Target, a bacterial plasmid stabilization protein: MKVVFLNSFKKDLQRLTNAKLKQQIKEVIIAAENAQNINKLNGIKKMKGHPFAYRIRIGDYRLGFYLDENTIVMTRLLKRSDIYKVFP

Starting antibody Fv: VH: QITLKESGPTLVKPTQTLTLTCTVSGFPLAYSNINWIRQPPGKALEWLGVIWLDGDKEYNAAFMSRLTITKDNSKNQVVLTMNNMDPVDTATYYCARSPADPDRGYLNYWGQGTLVTVSS VL: DIQMTQSPSSLSASVGDRVTITCKASQDISNKLAWYQQKPGKAPKLLIYDASNRYTGVPDRFSGSGYGTDFTFTISSLQPEDIATYFCQQSYSFPYTFGQGTKLEIK

In silico complex, binder last:
Amino acid sequence: MKVVFLNSFKKDLQRLTNAKLKQQIKEVIIAAENAQNINKLNGIKKMKGHPFAYRIRIGDYRLGFYLDENTIVMTRLLKRSDIYKVFP
Amino acid sequence: QITLKESGPTLVKPTQTLTLTCTVSGFPLAYSNINWIRQPPGKALEWLGVIWLDGDKEYNAAFMSRLTITKDNSKNQVVLTMNNMDPVDTATYYCARSPADPDRGYLNYWGQGTLVTVSS
Amino acid sequence: DIQMTQSPSSLSASVGDRVTITCKASQDISNKLAWYQQKPGKAPKLLIYDASNRYTGVPDRFSGSGYGTDFTFTISSLQPEDIATYFCQQSYSFPYTFGQGTKLEIK
Repeated sequence: MKVVFLNSFKKDLQRLTNAKLKQQIKEVIIAAENAQNINKLNGIKKMKGHPFAYRIRIGDYRLGFYLDENTIVMTRLLKRSDIYKVFP
Repeated sequence: QITLKESGPTLVKPTQTLTLTCTVSGFPLAYSNINWIRQPPGKALEWLGVIWLDGDKEYNAAFMSRLTITKDNSKNQVVLTMNNMDPVDTATYYCARSPADPDRGYLNYWGQGTLVTVSS
Repeated sequence: DIQMTQSPSSLSASVGDRVTITCKASQDISNKLAWYQQKPGKAPKLLIYDASNRYTGVPDRFSGSGYGTDFTFTISSLQPEDIATYFCQQSYSFPYTFGQGTKLEIK
């Protein structure tokens, strides 16, 4: 699937210092680029009440994205405790 | 049931500033690219500009000296401001959504349009 | 700016006819061309994107083809509700530009 990155996501990613976590996130992005549909992505969940919003679980982190005409819009990458304050 | 609706004045005097608001519903503005287009009576459509989902903008160079596009995601609103209006700017003004993918510049959802007349 | 030139400017046809409209770009635009239908007093409606893909809900009598500079839009069997102006749009480069339109009428 096509993947597009918002500046907010890029900034969230740049703040991470854990090399293992960064590698896990890279693998999730590659899996998303290779997937035929989002239902094949591990740890994915649709956001209740938000018809285009999804999140992927990566340990204590959540990767929030929007789906628009088969394009994944990478939006936020924050800890579970923080992401739902700003995403969707 | 994605919808867009333009609102603002229908009559503007020459030299005045036009302000139009596009209200978006049925999808979050935060992941939408919103374009402004106008159609002078009996003429071709003219693309004015786009505001991307991250807030970056691209303007048609022919209008960029007097054109501003802004958005407020909390209100689901995009605002067009055009300074120094002239009778040749009389047109129907549309807002339209393009897909989030920047390589897809087709306009899949359109507002109904609003006619703006510029005359003394 | 990329100039989009449509032919013909107007067209009369009978119900059931095959209708063909062409659009020529002043430079190579790859497949970055869309076709719209606009009825009087209405907003344009997207029919075809990326030169040949029908948008969701568009009847299969509408089709498009082409690549580079020369593009064709076809209605395989004209229906009474197809009376409208049709126009192309390029999205290869800014500013996005539109053809001048082809007014389609029923004989």

The site spans several target strands and adjoining loops. It combines a hydrophobic patch (L6, F52, Y66, V73), an acidic pair (D68, E69) and the basic K2. At the start, CDR-H1 and CDR-H2 lie against the patch, CDR-H3 meets the charged residues, and light Y55 also reaches target E69.

Antibody residues are marked heavy or light and numbered sequentially along each chain. Each step edits the template, meaning the best design so far. All structures and binding outcomes here come from computation, not measurement.

## Step 1: heavy 26, 101 and 103

The heavy G26M, D101Q and D103Q mutant is predicted to bind far less avidly than the template. Both CDR-H3 aspartates form salt bridges with target K2, which neutral glutamine cannot do. Losing them is a plausible cause, but methionine also adds bulk where heavy G26 grazes target F52. The variant cannot be placed reliably, so its contacts are unknown. The template stays.

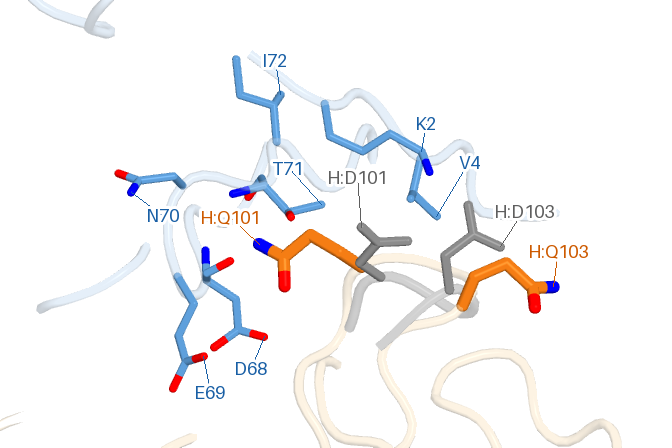
Heavy D101Q and D103Q, laid onto the earlier pose near target K2 and T71, with old side chains gray, new ones orange and target residues blue. These views use one predicted model apiece and draw its polar contacts as dashes; the text goes by what most predictions agree on, which may be fewer bonds.

## Step 2: heavy 54

Heavy D54Q stabilizes the modelled complex. In CDR-H2, the aspartate only brushes target N7, whereas glutamine rests against target L6. A longer, uncharged side chain probably suits the edge of the hydrophobic patch better. The edit joins the template.

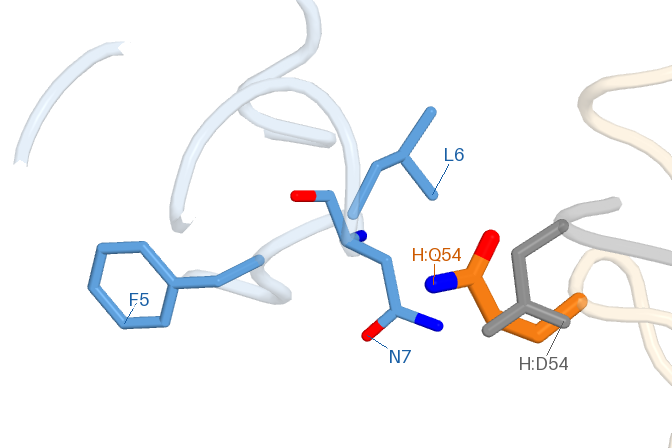
Heavy D54Q beside target F5, L6 and N7.

## Step 3: heavy 54 and light 53

For heavy Q54N with light N53S, we'd expect binding to be weaker than the template's. Asparagine keeps the amide but is one methylene shorter, and the contact with target L6 disappears. Light 53, in CDR-L2, has no lasting contact before or after, so lost reach is the likelier cause, though it is not isolated. Neither edit is kept.

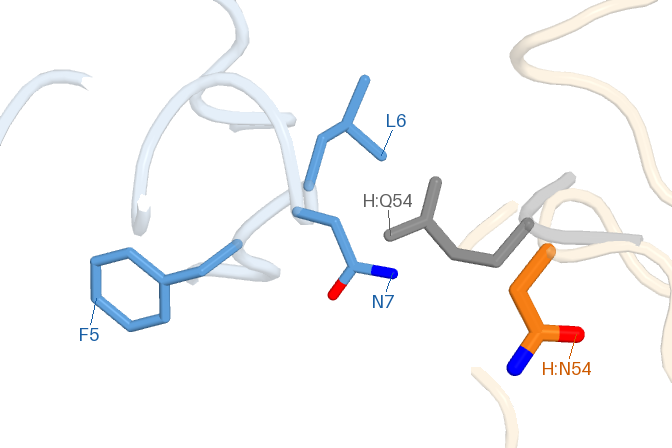
Heavy Q54N with target F5, L6 and N7.

## Step 4: heavy 31

The heavy Y31K variant is predicted to bind worse. Lysine lies against the same target residues as the CDR-H1 tyrosine, L6, Y66 and T75, but heavy Q54 loses its contact with target L6. Placing a charge against this largely nonpolar surface is probably costly. The edit is dropped.

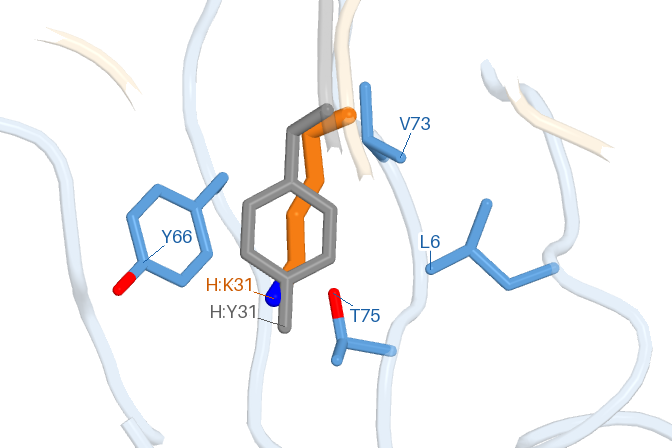
Heavy Y31K among target L6, Y66, V73 and T75.

## Step 5: heavy 31

The heavy Y31I mutant is expected to bind more avidly than the template. Isoleucine keeps the contact with target Y66 and trades target L6 and T75 for V73. A compact, branched hydrophobic side chain may fit against these strands better than a large ring. The edit is carried forward.

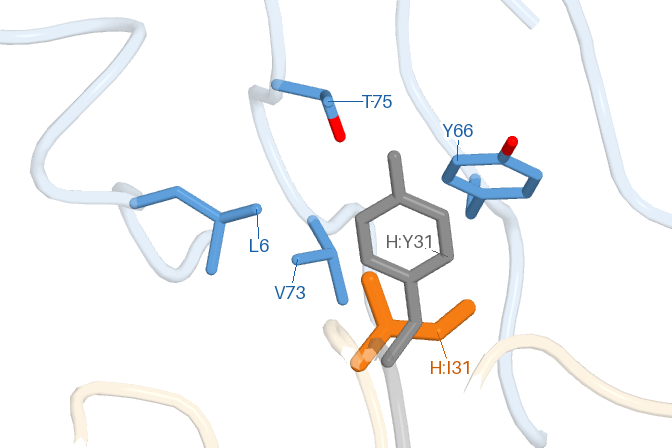
Heavy Y31I among target L6, Y66, V73 and T75.

## Step 6: heavy 97 and 100

Together, heavy R97K and A100F greatly destabilize the predicted complex. In the template, both residues hold target D68: heavy R97 by a salt bridge, and heavy A100 by close packing and a backbone hydrogen bond. Phenylalanine may be too large for the alanine's space, but the variant has no dependable pose to confirm this. Both edits are set aside.

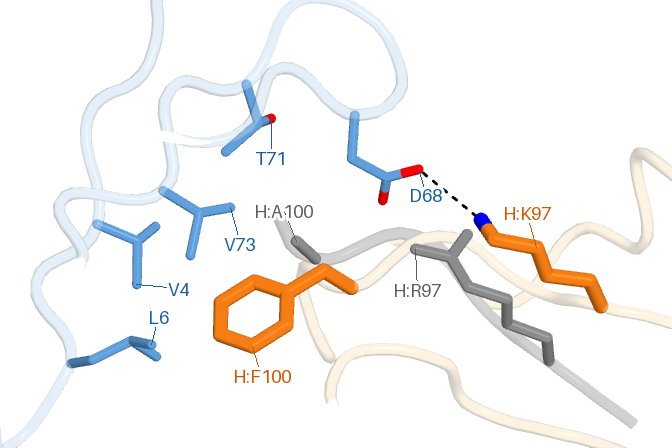
Heavy A100F and R97K near target D68, T71 and V73.

## Step 7: heavy 53, 101 and 106

For heavy L53I, D101S and Y106E, we'd expect binding on par with the template's. Isoleucine still meets target L6. Serine gives up the salt bridge to target K2 and only skims K2, V4 and T71, while glutamate replaces a hydrogen bond to target E69 with a nearby like charge. A new salt bridge from heavy R104 to target E69 may offset these apparent costs. The template is unchanged.

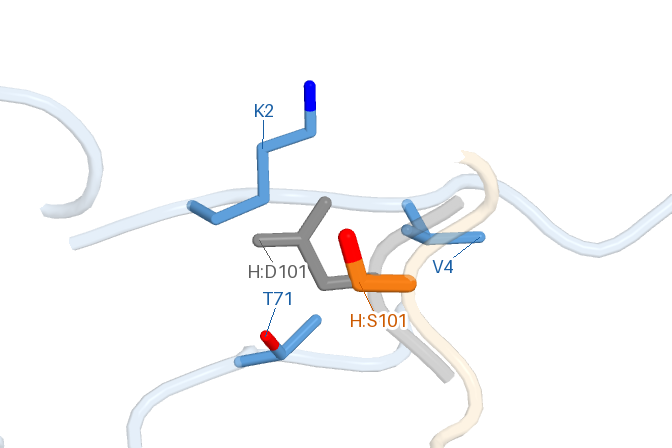
Heavy D101S beside target K2, V4 and T71.

## Step 8: heavy 106

The heavy Y106H variant is computed to bind about as well as the template. Histidine hydrogen-bonds to target E69 as tyrosine does, and heavy P99 gains a contact with the same glutamate. Either polar ring seems able to serve at this CDR-H3 position. The template keeps tyrosine.

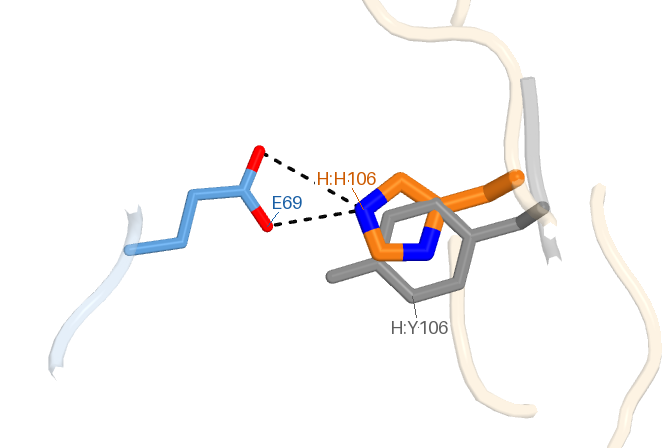
Heavy Y106H next to target E69.

## Step 9: heavy 53 and light 55

The mutant with heavy L53Y and light Y55V is predicted to bind less avidly. Heavy 53 touches target L6 with either side chain. Valine at light 55 loses both the hydrogen bond and the packing with target E69, and heavy A100 no longer packs against target D68. A looser hold on the acidic pair may explain the result, although the larger ring at heavy 53 could contribute. Neither edit stays.

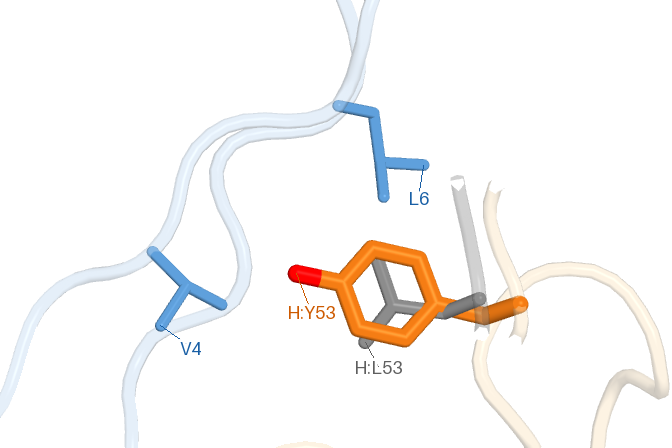
Heavy L53Y with target V4 and L6.

## Step 10: heavy 31 and 54, light 55

Combining heavy I31Y and Q54Y with light Y55R destabilizes the modelled complex. Tyrosine at heavy 31 returns to target L6, Y66 and T75, leaving V73. At heavy 54, glancing contacts give way to packing against target L6 and N7 and a hydrogen bond to the F5 backbone. Heavy F27 also gains target Y66, while light R55 lets go of target E69. The added contacts do not yield a better design, perhaps because the gain from step 5 is undone. The template stands.

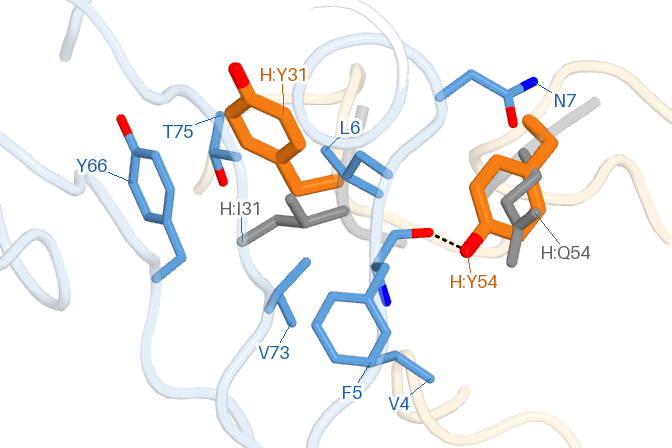
Heavy I31Y and Q54Y around target F5, L6, N7, Y66 and V73.

## Step 11: heavy 31 and 56

For heavy I31V with D56N, we'd expect stronger binding than the template's. Valine keeps isoleucine's contacts with target Y66 and V73 using one carbon fewer. Heavy 56, in CDR-H2, sheds a negative charge but makes no consistent contact in either form. The contacts do not explain the gain. Both edits enter the template.

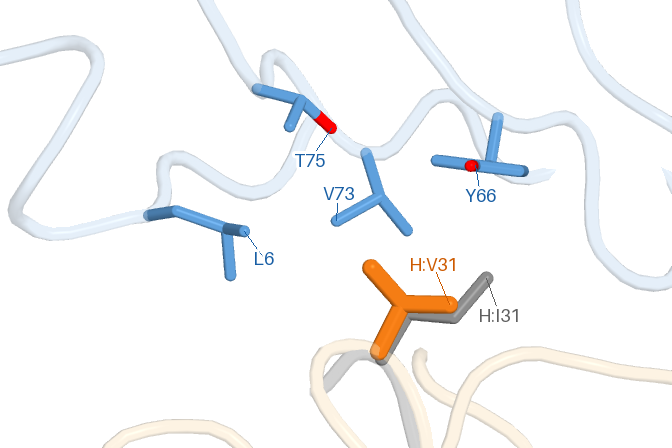
Heavy I31V among target L6, Y66, V73 and T75.

## Step 12: heavy 58 and 108

The heavy E58R and N108R variant is predicted to bind better. Heavy 58 has no regular partner on the target before or after. Heavy 108 exchanges a hydrogen bond to target E69 for a marginal contact, and heavy V31 picks up target L6. Both edits make the antibody more positive, which may suit the acidic pair, but neither can be credited alone. Both are kept.

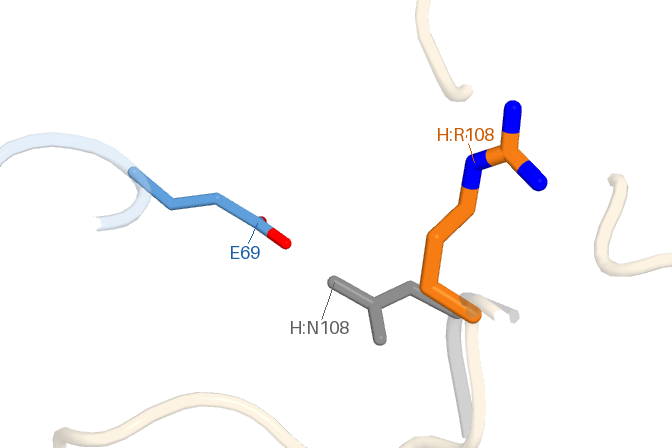
Heavy N108R next to target E69.

## Step 13: heavy 31 and 106

The heavy V31I and Y106H mutant is expected to bind less avidly than the template. Heavy 31 still touches target L6, Y66 and V73, and heavy 106 still hydrogen-bonds to target E69. Heavy P99 gains contact with that glutamate, but heavy Q54 loses a hydrogen bond it makes to the target F5 backbone in the template. Since histidine alone makes little difference in step 8, the bulkier isoleucine is the likelier cause. The pair is dropped.

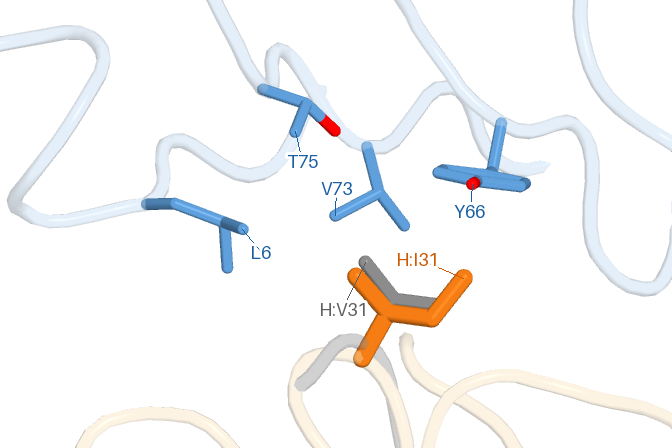
Heavy V31I among target L6, Y66, V73 and T75.

## Step 14: heavy 97 and 106, light 55

Heavy R97K and Y106H with light Y55R stabilize the predicted complex. Lysine preserves the salt bridge to target D68, and histidine adds packing to the hydrogen bond with target E69. Light 55 loses its hold on that glutamate, yet heavy P99 now meets it, and heavy A100 and D101 both gain target T71.

CDR-H3 appears to sit more snugly, though no single edit is shown to be responsible. That lysine is tolerated here also points to phenylalanine as the problem in step 6. All three edits are carried forward.

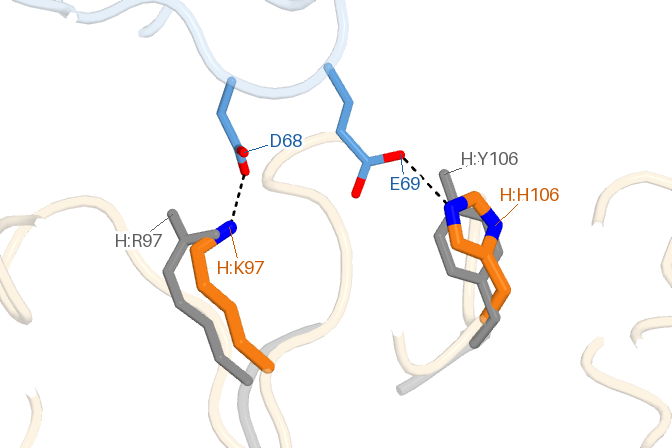
Heavy Y106H and R97K with target D68 and E69.

## Step 15: heavy 99 and 104

For heavy P99L with R104L, we'd expect binding to be much weaker than the template's. Leucine at heavy 99 still touches target E69. Heavy R104, however, makes both a salt bridge to that glutamate and a hydrogen bond to its backbone, and leucine supplies neither. Heavy H106 also loses its hydrogen bond there, and heavy D101 slips off target T71. The arginine plausibly anchors the loop, although replacing proline could alter the loop's shape too. The template stays.

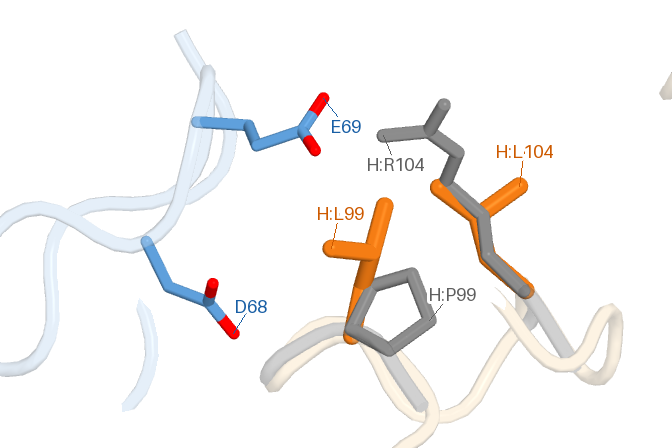
Heavy P99L and R104L with target D68 and E69.

## Step 16: heavy 26 and 101

The heavy G26N and D101F variant is computed to bind far worse. Asparagine, like glycine, only grazes target F52. Phenylalanine keeps the contacts with target K2 and T71 and adds V4, but heavy D103 loses its salt bridge to target K2, and heavy A100 loses target T71. The ring may disturb the charge pairing, or CDR-H1 may need glycine's flexibility; as in step 1, the two cannot be separated. Neither edit is kept.

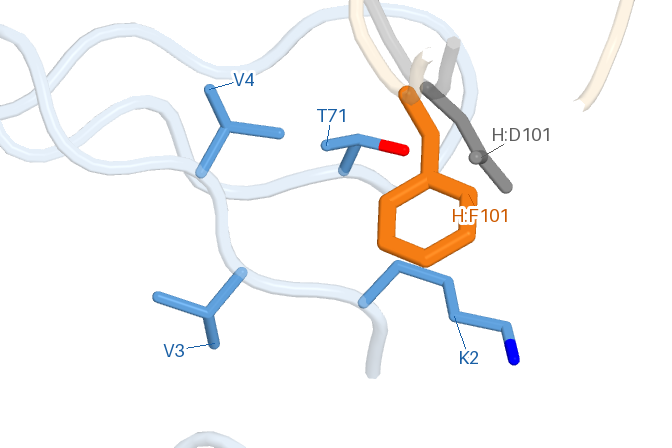
Heavy D101F beside target K2, V3, V4 and T71.

## The resulting design

The best design is the template from step 14, predicted to bind far better than the start. It carries heavy Y31V, D54Q, D56N, E58R, R97K, Y106H and N108R, plus light Y55R.

Its sequence: VH: QITLKESGPTLVKPTQTLTLTCTVSGFPLAVSNINWIRQPPGKALEWLGVIWLQGNKRYNAAFMSRLTITKDNSKNQVVLTMNNMDPVDTATYYCAKSPADPDRGHLRYWGQGTLVTVSS VL: DIQMTQSPSSLSASVGDRVTITCKASQDISNKLAWYQQKPGKAPKLLIYDASNRRTGVPDRFSGSGYGTDFTFTISSLQPEDIATYFCQQSYSFPYTFGQGTKLEIK

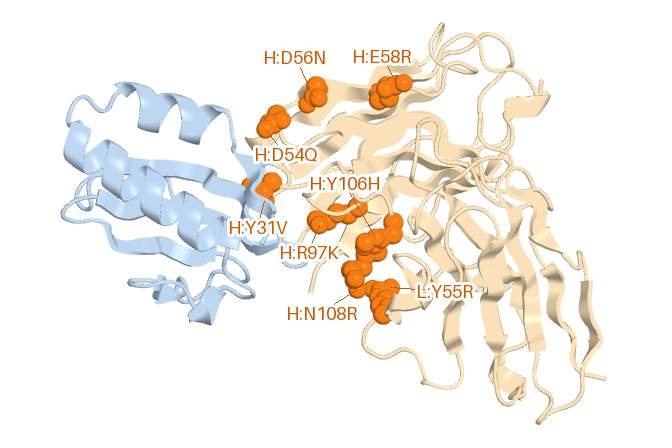
The whole final complex, with the target pale blue, the antibody pale orange and side chains that differ from the start as orange spheres.

## What the target wants

On the hydrophobic patch, the predictions favor a small branched residue at heavy 31, such as valine, against target L6, Y66 and V73. Heavy I2, F27, P28 and L53 supply further nonpolar contacts. At heavy 54 they favor glutamine, which is neutral and long enough to reach the target F5 backbone.

Around the acidic pair, they favor positive charges and hydrogen-bond donors. Target D68 takes lysine or arginine at heavy 97, alongside the small heavy A100. Target E69 ends up surrounded by heavy P99, a polar ring at heavy 106, and salt bridges from heavy R104 and R108. Target K2 calls for an acidic partner, supplied by heavy D103.

The predictions disfavor lysine or tyrosine at heavy 31 and aspartate at heavy 54. With less certainty, because the edits come in combinations, they also argue against large rings at heavy 100 or 101, replacing heavy G26 or R104, and neutralizing both aspartates that face target K2.